The surface this binder covers on its target, a GIY-YIG domain-containing protein, is a stretch of beta sheet with helices and loops around it. Aromatic and aliphatic side chains lie along the strands, and charged ones are scattered nearby. The binder is a helical minibinder of 90 residues.

Target sequence: MKQAYIYILFNKPNGTLYVGVTSNLIKRIYEHKNKVADGFTKKYGVDKLGYYEIFDDIENAILRDKQLKGGSRAKKLELIINSNPNWRDLYEDLV

Starting binder sequence: ESRLVRKARRFARRGSTQLVTHTLSRLAQRSPNRDFRRAFRKYLRAIQAARTSPRARRLAEELQQALVEYVTNPGARGRALRRMRRLLRA

Here is the predicted structure of the unmutated complex.
């Protein structure tokens, strides 16, 4: 069974957000934290996991990723605040 | 595995759907039980639909309860599996 994930990273509460999609959530967040995944997240220190969704179908994860990237900042903030109101770095709970 | 089971119990008590779902996903990847894996896949799809469907929200809640019971309570595993099979047909 192959799983896919969309995720939202942040650098501080109400700070800079980054949306991504991956087949390996833990490894991908580790790469962002080590500044070897993306120039934007490296530049702005966006390396904390605020929100994610799990899919059993990569196609649906890609559609969701595009939907979030095309949507508003307010929508992304709503997703984090509703499920993670204390702005915990969820990576710490996953490892 | 005992660590993942302890996490499932802890995160379920906290009411953290995101964390319990990830823990269940790890357990589903390792489980030889086909009905458990199928119930988890249906659970993922129900969560995705729950934003716009009260019926999908109820199904996701029932599936989560059955999945958590299956992994955290060995004495109730048979009952949890029967519930999963019923929910797979819903």
């Amino acid at each position: 069974m192959k799983q896919a994930y969309i995720y939202i990273l942040f650098n501080k509460p109400n700070g800079t957000l980054y949306v991504g999609v991956t087949s390996n959530l833990i490894k991908r967040i580790y790469e962002h934290k080590n500044k070897v995944a993306d120039g934007f997240t490296k530049k702005y220190g966006v390396d904390k996991l605020g929100y994610y969704e799990i899919f059993d179908d990569i196609e649906n994860a890609i559609l969701r990723d595009k939907q979030l990237k095309g949507g508003s900042r307010a929508k992304k903030l709503e997703l984090i605040i509703n499920s993670n109101p204390n702005w915990r770095d969820l990576y710490e709970d996953l490892v | 595995e005992s660590r993942l089971v302890r996490k499932a119990r802890r995160f379920a008590r906290r009411g953290s759907t995101q964390l319990v779902t990830h823990t269940l996903s790890r357990l589903a990847q390792r489980s030889p039980n086909r009905d458990f894996r199928r119930a988890f896949r249906k659970y993922l799809r129900a969560i995705q639909a729950a934003r716009t469907s009260p019926r999908a929200r109820r199904l996701a809640e029932e599936l989560q309860q059955a999945l958590v019971e299956y992994v955290t309570n060995p004495g109730a595993r048979g009952r949890a599996l029967r519930r999963m099979r019923r929910l797979l047909r819903a």

At the start, the binder's second helix lies against target Y51, Y52 and I54, its third reaches target M1, F55 and D56, and its first meets the target's C-terminus. Every structure and outcome here is a computer prediction, and none is a laboratory measurement. Each variant is made from, and compared with, the best design so far, called the reference.

The first substitution is Q to L at position 18, in the second helix. The glutamine rests against target Y51, Y52 and S83, with a hydrogen bond to S83 and a backbone hydrogen bond to Y52. When the change is modeled, the complex is stabilized, and this variant becomes the reference. Leucine keeps the same neighbors and the backbone bond, giving up the bond to S83. A nonpolar side chain beside the tyrosine rings is probably worth more than that polar link.

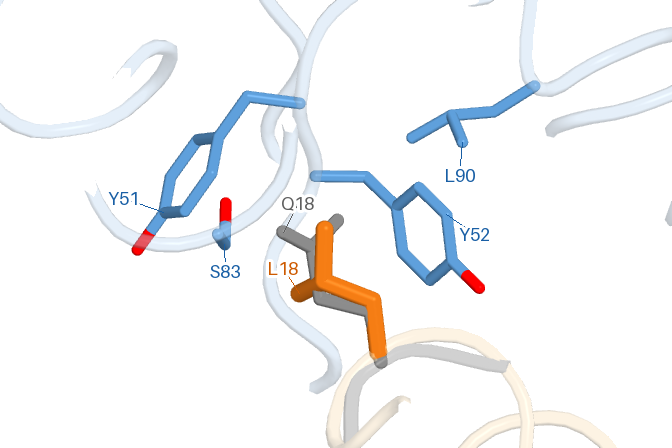
Q to L at position 18, with the old side chain gray, the new one orange, and target Y51, Y52, S83 and L90 blue. In every panel, a dashed line is a polar contact in that particular model; the discussion ignores those that don't recur across predictions.

Next comes S to R at position 16, a loop residue with no lasting contact with the target. The binder is predicted to be far looser than the reference. It has no reliable placement, so its contacts cannot be read, although repulsion from nearby target R88 may contribute.

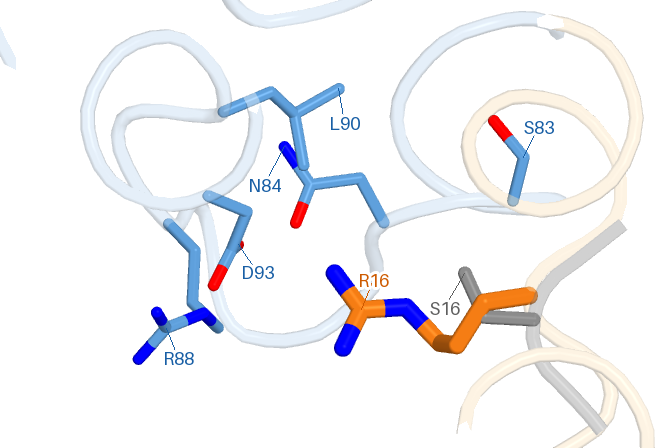
S to R at position 16, laid onto the earlier design's pose, with target S83, N84, R88, L90 and D93.

The next variant combines R to D at position 14, S to A at position 25 and A to P at position 28. The arginine, in the first helix, sits near target R88. In the second helix, the serine makes a backbone hydrogen bond to target Q3 and the alanine grazes target M1. Predicted affinity falls sharply, and no dependable bound arrangement emerges. Proline is a natural suspect because it interrupts a helix's backbone hydrogen bonding, but its effect cannot be separated from the others.

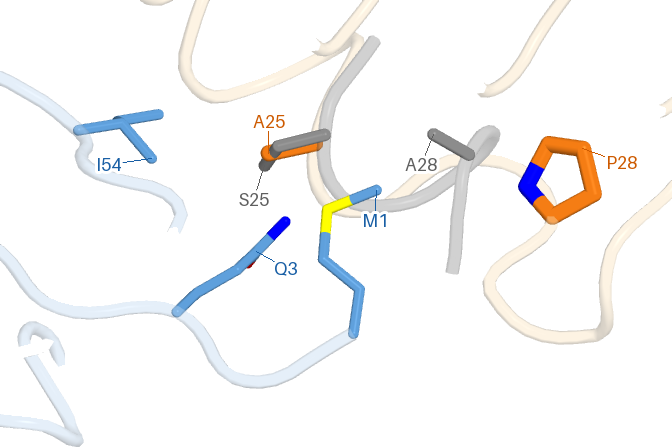
S to A at position 25 and A to P at position 28, with target M1, Q3 and I54.

T to I at position 23 changes a second-helix residue that has no regular partner on the target. The modeled grip loosens. Isoleucine finds no partner either, and binder H22 loses its contact with target I54. The effect may be indirect, through a small change in how the helix sits.

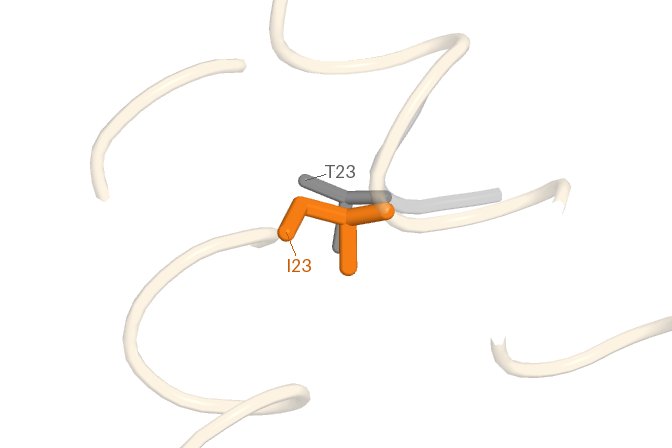
T to I at position 23, with no target residue close enough to be drawn.

One residue earlier is H to F at position 22, where histidine lies against target Y52, I54 and L94. With phenylalanine modeled, the complex is greatly stabilized, and the substitution is carried forward. The new ring keeps those partners and also reaches target Y5, L25 and I26. Together they form a largely hydrophobic pocket, which a larger ring without polar nitrogens probably fills better and at a lower cost in shedding water.

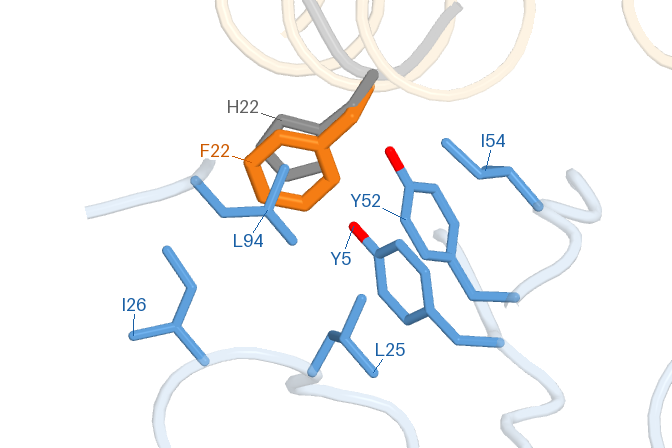
H to F at position 22, with target Y5, L25, I26, Y52, I54 and L94.

S to R at position 16 is now tried on this reference, where the loop serine still makes no steady contact. Binding is predicted to be looser. This time the arginine can be placed, and it lies close to target R88, which supports the idea of a penalty from neighboring positive charges.

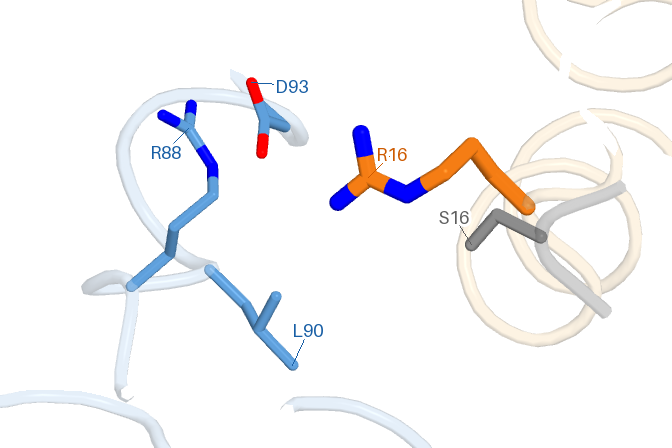
S to R at position 16, with target R88, L90 and D93.

Another variant joins L to S at position 18 with R to Y at position 41 and R to S at position 51, the latter two in the third helix. The leucine touches target Y51, Y52 and S83, binder R41 touches target M1 and D56, and binder R51 sits near target R64. Computed affinity drops steeply. The serine at 18 hydrogen bonds to target Y52 but lacks leucine's packing, the tyrosine keeps the old partners and adds a hydrogen bond to target Q3, and position 51 disengages. The whole binder shifts, losing contacts from its K7, T21 and L44. Lost nonpolar contact at 18 is a plausible cause, though this variant does not isolate it.

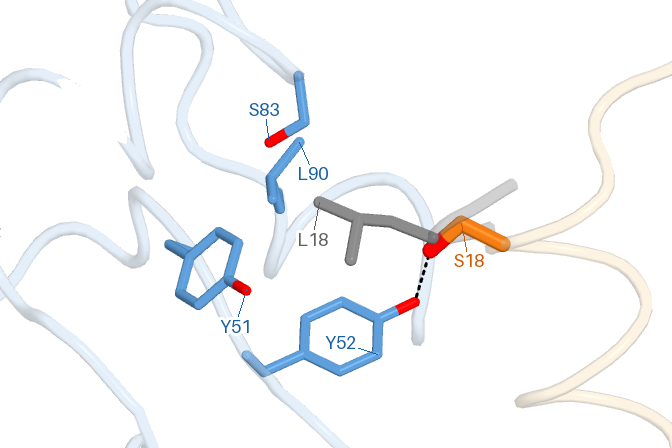
L to S at position 18, with target Y51, Y52, S83 and L90.

L to K at position 18 changes only that leucine, in its seat against target Y51, Y52 and S83. The predicted hold on the target weakens. Lysine touches Y52 and hydrogen bonds to its backbone, but leaves Y51 and S83. Elsewhere, binder S25 and R26 gain contacts while binder K7, Q29 and L44 each lose one. A flexible, charged chain seems to cover this aromatic patch less well than leucine.

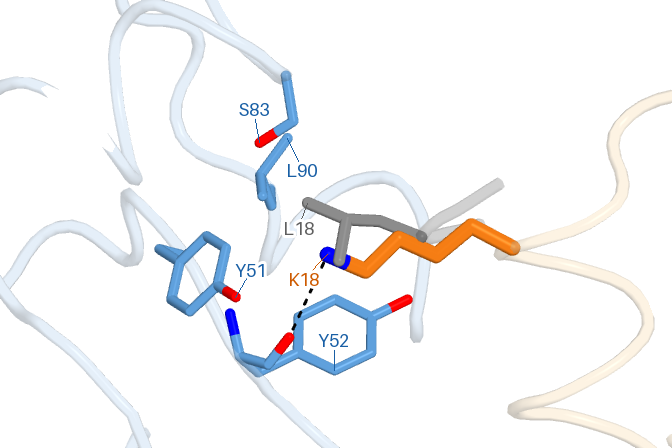
L to K at position 18, with target Y51, Y52, S83 and L90.

The next combination is S to F at position 25, F to K at position 40 and Q to F at position 48. The serine has its backbone bond to target Q3, while in the third helix the phenylalanine meets target M1 and the glutamine meets target F55. In the model, the complex is strongly destabilized, with no trustworthy placement for the binder. Crowding at 25 or the loss of a hydrophobic residue at 40 could be responsible, but there are no contacts to judge by.

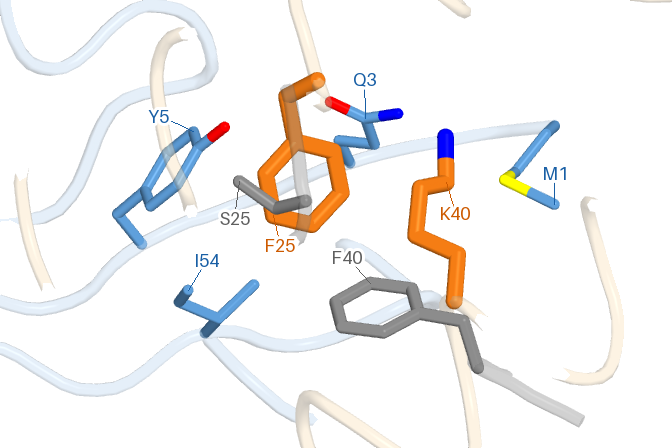
S to F at position 25 and F to K at position 40, with target M1, Q3, Y5 and I54.

Along the second helix, L to M at position 19, S to L at position 25 and A to S at position 28 replace residues that meet target D93, Q3 and, faintly, M1. The binder is expected to be on par with the reference, which stays unchanged. Methionine adds target L94, the new leucine lies against target M1, Q3, Y5 and I54, and the serine at 28 makes no stable contact. Binder L44 and R51 gain contacts, but binder F22, Q29 and R41 give some up, so gains and losses may cancel.

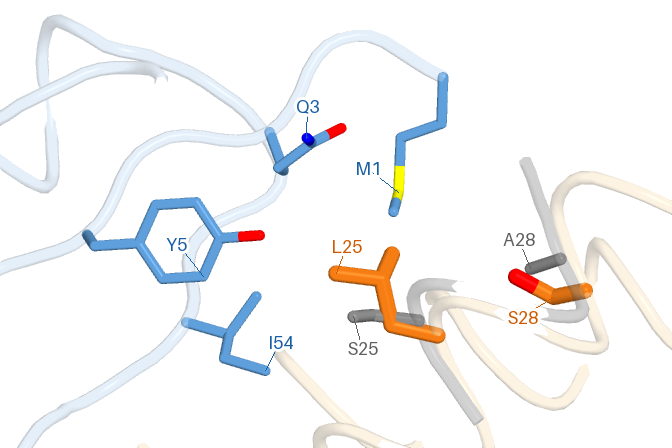
S to L at position 25 and A to S at position 28, with target M1, Q3, Y5 and I54.

L to R at position 18 returns to the leucine beside target Y51, Y52 and S83. Predicted affinity goes down. Arginine touches Y52 and hydrogen bonds to S83, but loses Y51 and the backbone bond to Y52. Binder S25 gains a hydrogen bond to target Y5, while binder K7, T21 and Q48 lose contacts. As with lysine, new polar bonds apparently do not repay the loss of leucine's fit.

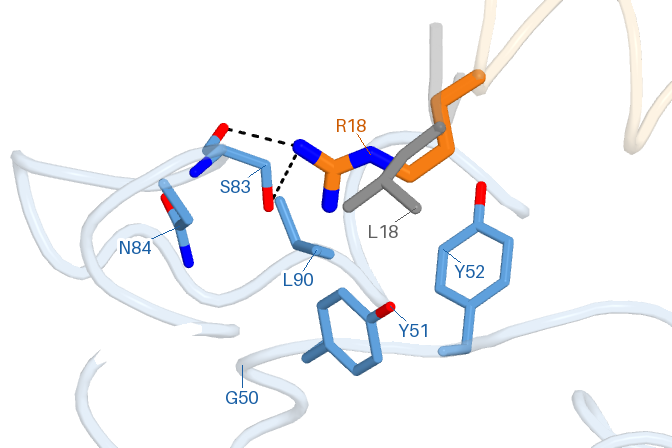
L to R at position 18, with target G50, Y51, Y52, S83, N84 and L90.

S to R at position 16 now comes with R to Q at position 37 and Q to R at position 48. The serine has no fixed partner, and the two third-helix residues lean on target M1 and F55 respectively. The modeled grip tightens, and all three substitutions enter the reference. Binder R16 again lies near target R88, the glutamine at 37 only brushes M1, and the arginine at 48 keeps F55. These contacts do not explain the gain. Since arginine at 16 fared worse alone, the benefit presumably comes from the other substitutions or from the combination.

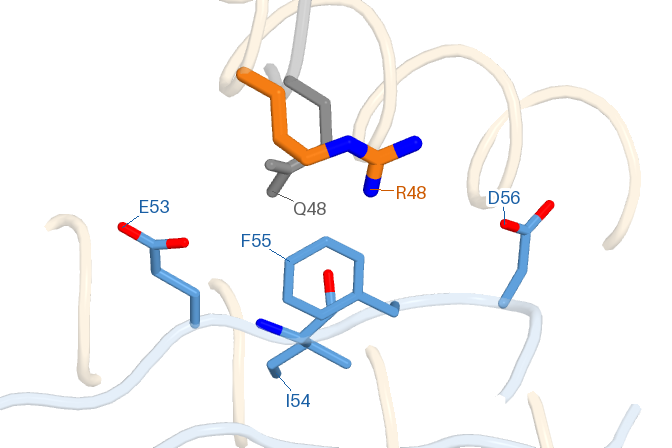
Q to R at position 48, with target E53, I54, F55 and D56.

S to K at position 25 replaces a serine that now touches target I54 as well as making its backbone bond to target Q3. Modeling the lysine leaves the complex severely destabilized, without a credible bound arrangement. Leucine was tolerated here in a combination, so size alone is an unlikely explanation. Forcing a long, charged side chain into a close, partly nonpolar space may be the difficulty.

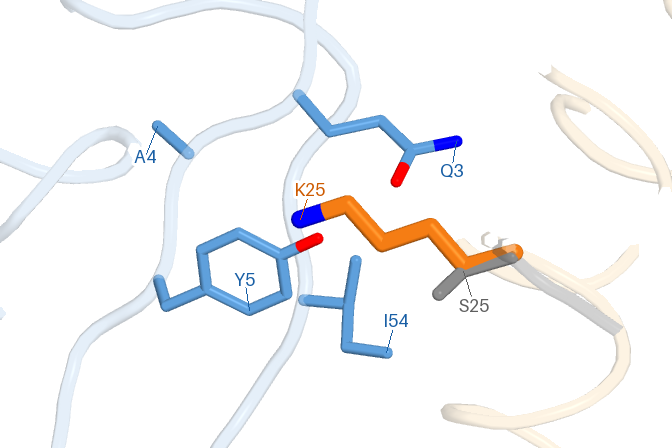
S to K at position 25, laid onto the earlier design's pose, with target Q3, A4, Y5 and I54.

E to R at position 61 reverses a charge in the fourth helix, where the glutamate does not engage the target. Predicted binding is about level with the reference, and the substitution is not kept. The arginine also stays clear of the target, which probably explains the indifference. Binder R48 gains a hydrogen bond to the backbone of target I54, and binder R51 is no longer close to target R64, without evident benefit.

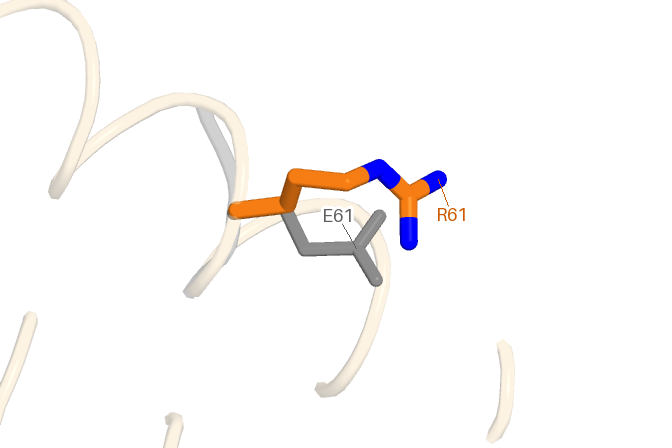
E to R at position 61, with no target residue close enough to be drawn.

L to I at position 19 swaps the leucine resting on target D93 for its isomer. Computed affinity falls a long way. Isoleucine still meets D93 and adds both contact and a backbone hydrogen bond with target Y52, so the contacts do not account for the loss. One possibility is that branching next to the backbone fits poorly at this point in the helix.

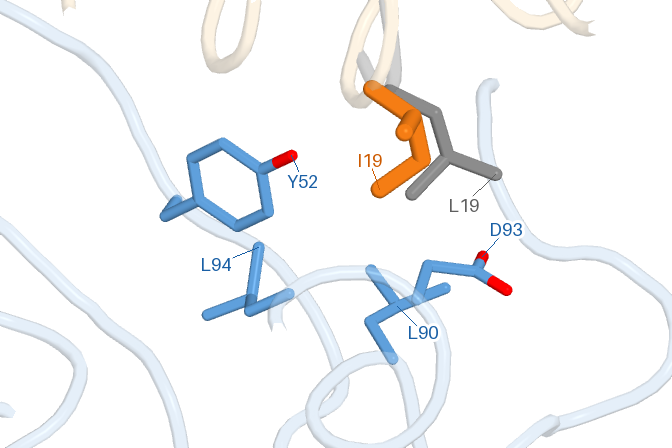
L to I at position 19, with target Y52, L90, D93 and L94.

L to Q at position 44 alters a third-helix residue that lies across target I54 and F55. The predicted grip loosens greatly, and the binder has no well-defined position. Glutamine is similar in size but polar, which suggests that this stretch of target strand needs a hydrophobic partner.

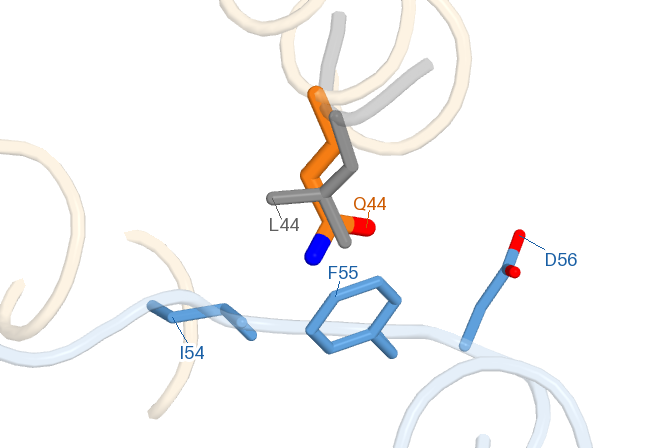
L to Q at position 44, with target I54, F55 and D56.

Another second-helix variant combines L to A at position 19, T to D at position 21 and A to V at position 28. The leucine touches target D93, the threonine touches target I54, and the alanine skims target M1 and Q3. When these are modeled together, the complex is stabilized, and all three are kept. Alanine at 19 retains D93 and makes a backbone hydrogen bond to target Y52, the aspartate only just reaches I54, and valine sits more fully against M1. Target D93 also gains contact with binder F11 and a salt bridge with binder R16, while binder F22 loses target I54. A smaller residue at 19 may let its neighbors approach D93, but no single substitution can take the credit.

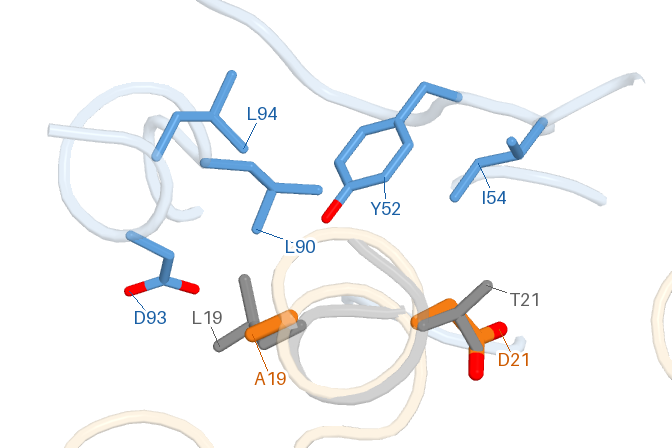
L to A at position 19 and T to D at position 21, with target Y52, I54, L90, D93 and L94.

This variant is the best design overall and is predicted, with a confidently modeled interface, to bind far better than the start. Its new residues are R16, L18, A19, D21, F22, V28, Q37 and R48.

Final binder sequence: ESRLVRKARRFARRGRTLAVDFTLSRLVQRSPNRDFQRAFRKYLRAIRAARTSPRARRLAEELQQALVEYVTNPGARGRALRRMRRLLRA

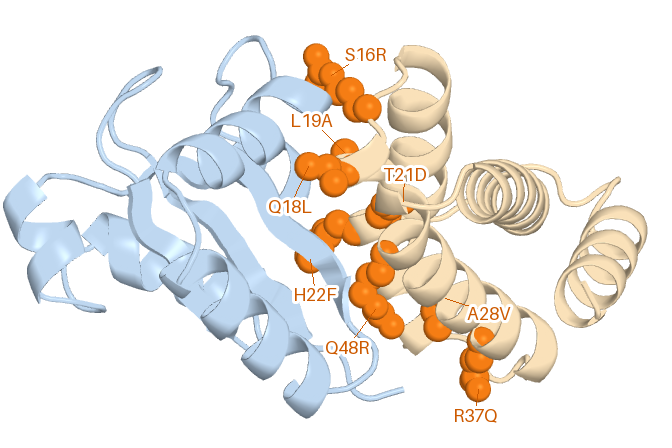
The whole final complex, with the target pale blue, the binder pale orange, and side chains that differ from the start as orange spheres.

Against this target, the predictions favor hydrophobic side chains at three binder positions: phenylalanine at 22 in the pocket of target Y5, L25, I26, Y52 and L94, leucine at 18 against target Y51 and Y52, and leucine at 44 over target I54 and F55. Each is supported by a substitution made alone. Backbone hydrogen bonds to target Y52 and Q3 accompany this core, and salt bridges join binder R16 to target D93 and binder R51 to target E53. Alanine at 19, aspartate at 21 and valine at 28 are favored only as a set, as are arginine at 16, glutamine at 37 and arginine at 48.

The predictions disfavor polar or charged residues at the three hydrophobic positions, lysine in place of the small serine at 25, isoleucine at 19 or 23, and arginine introduced alone at 16 beside target R88. Proline within the second helix also looks risky, although it appears only in a combination.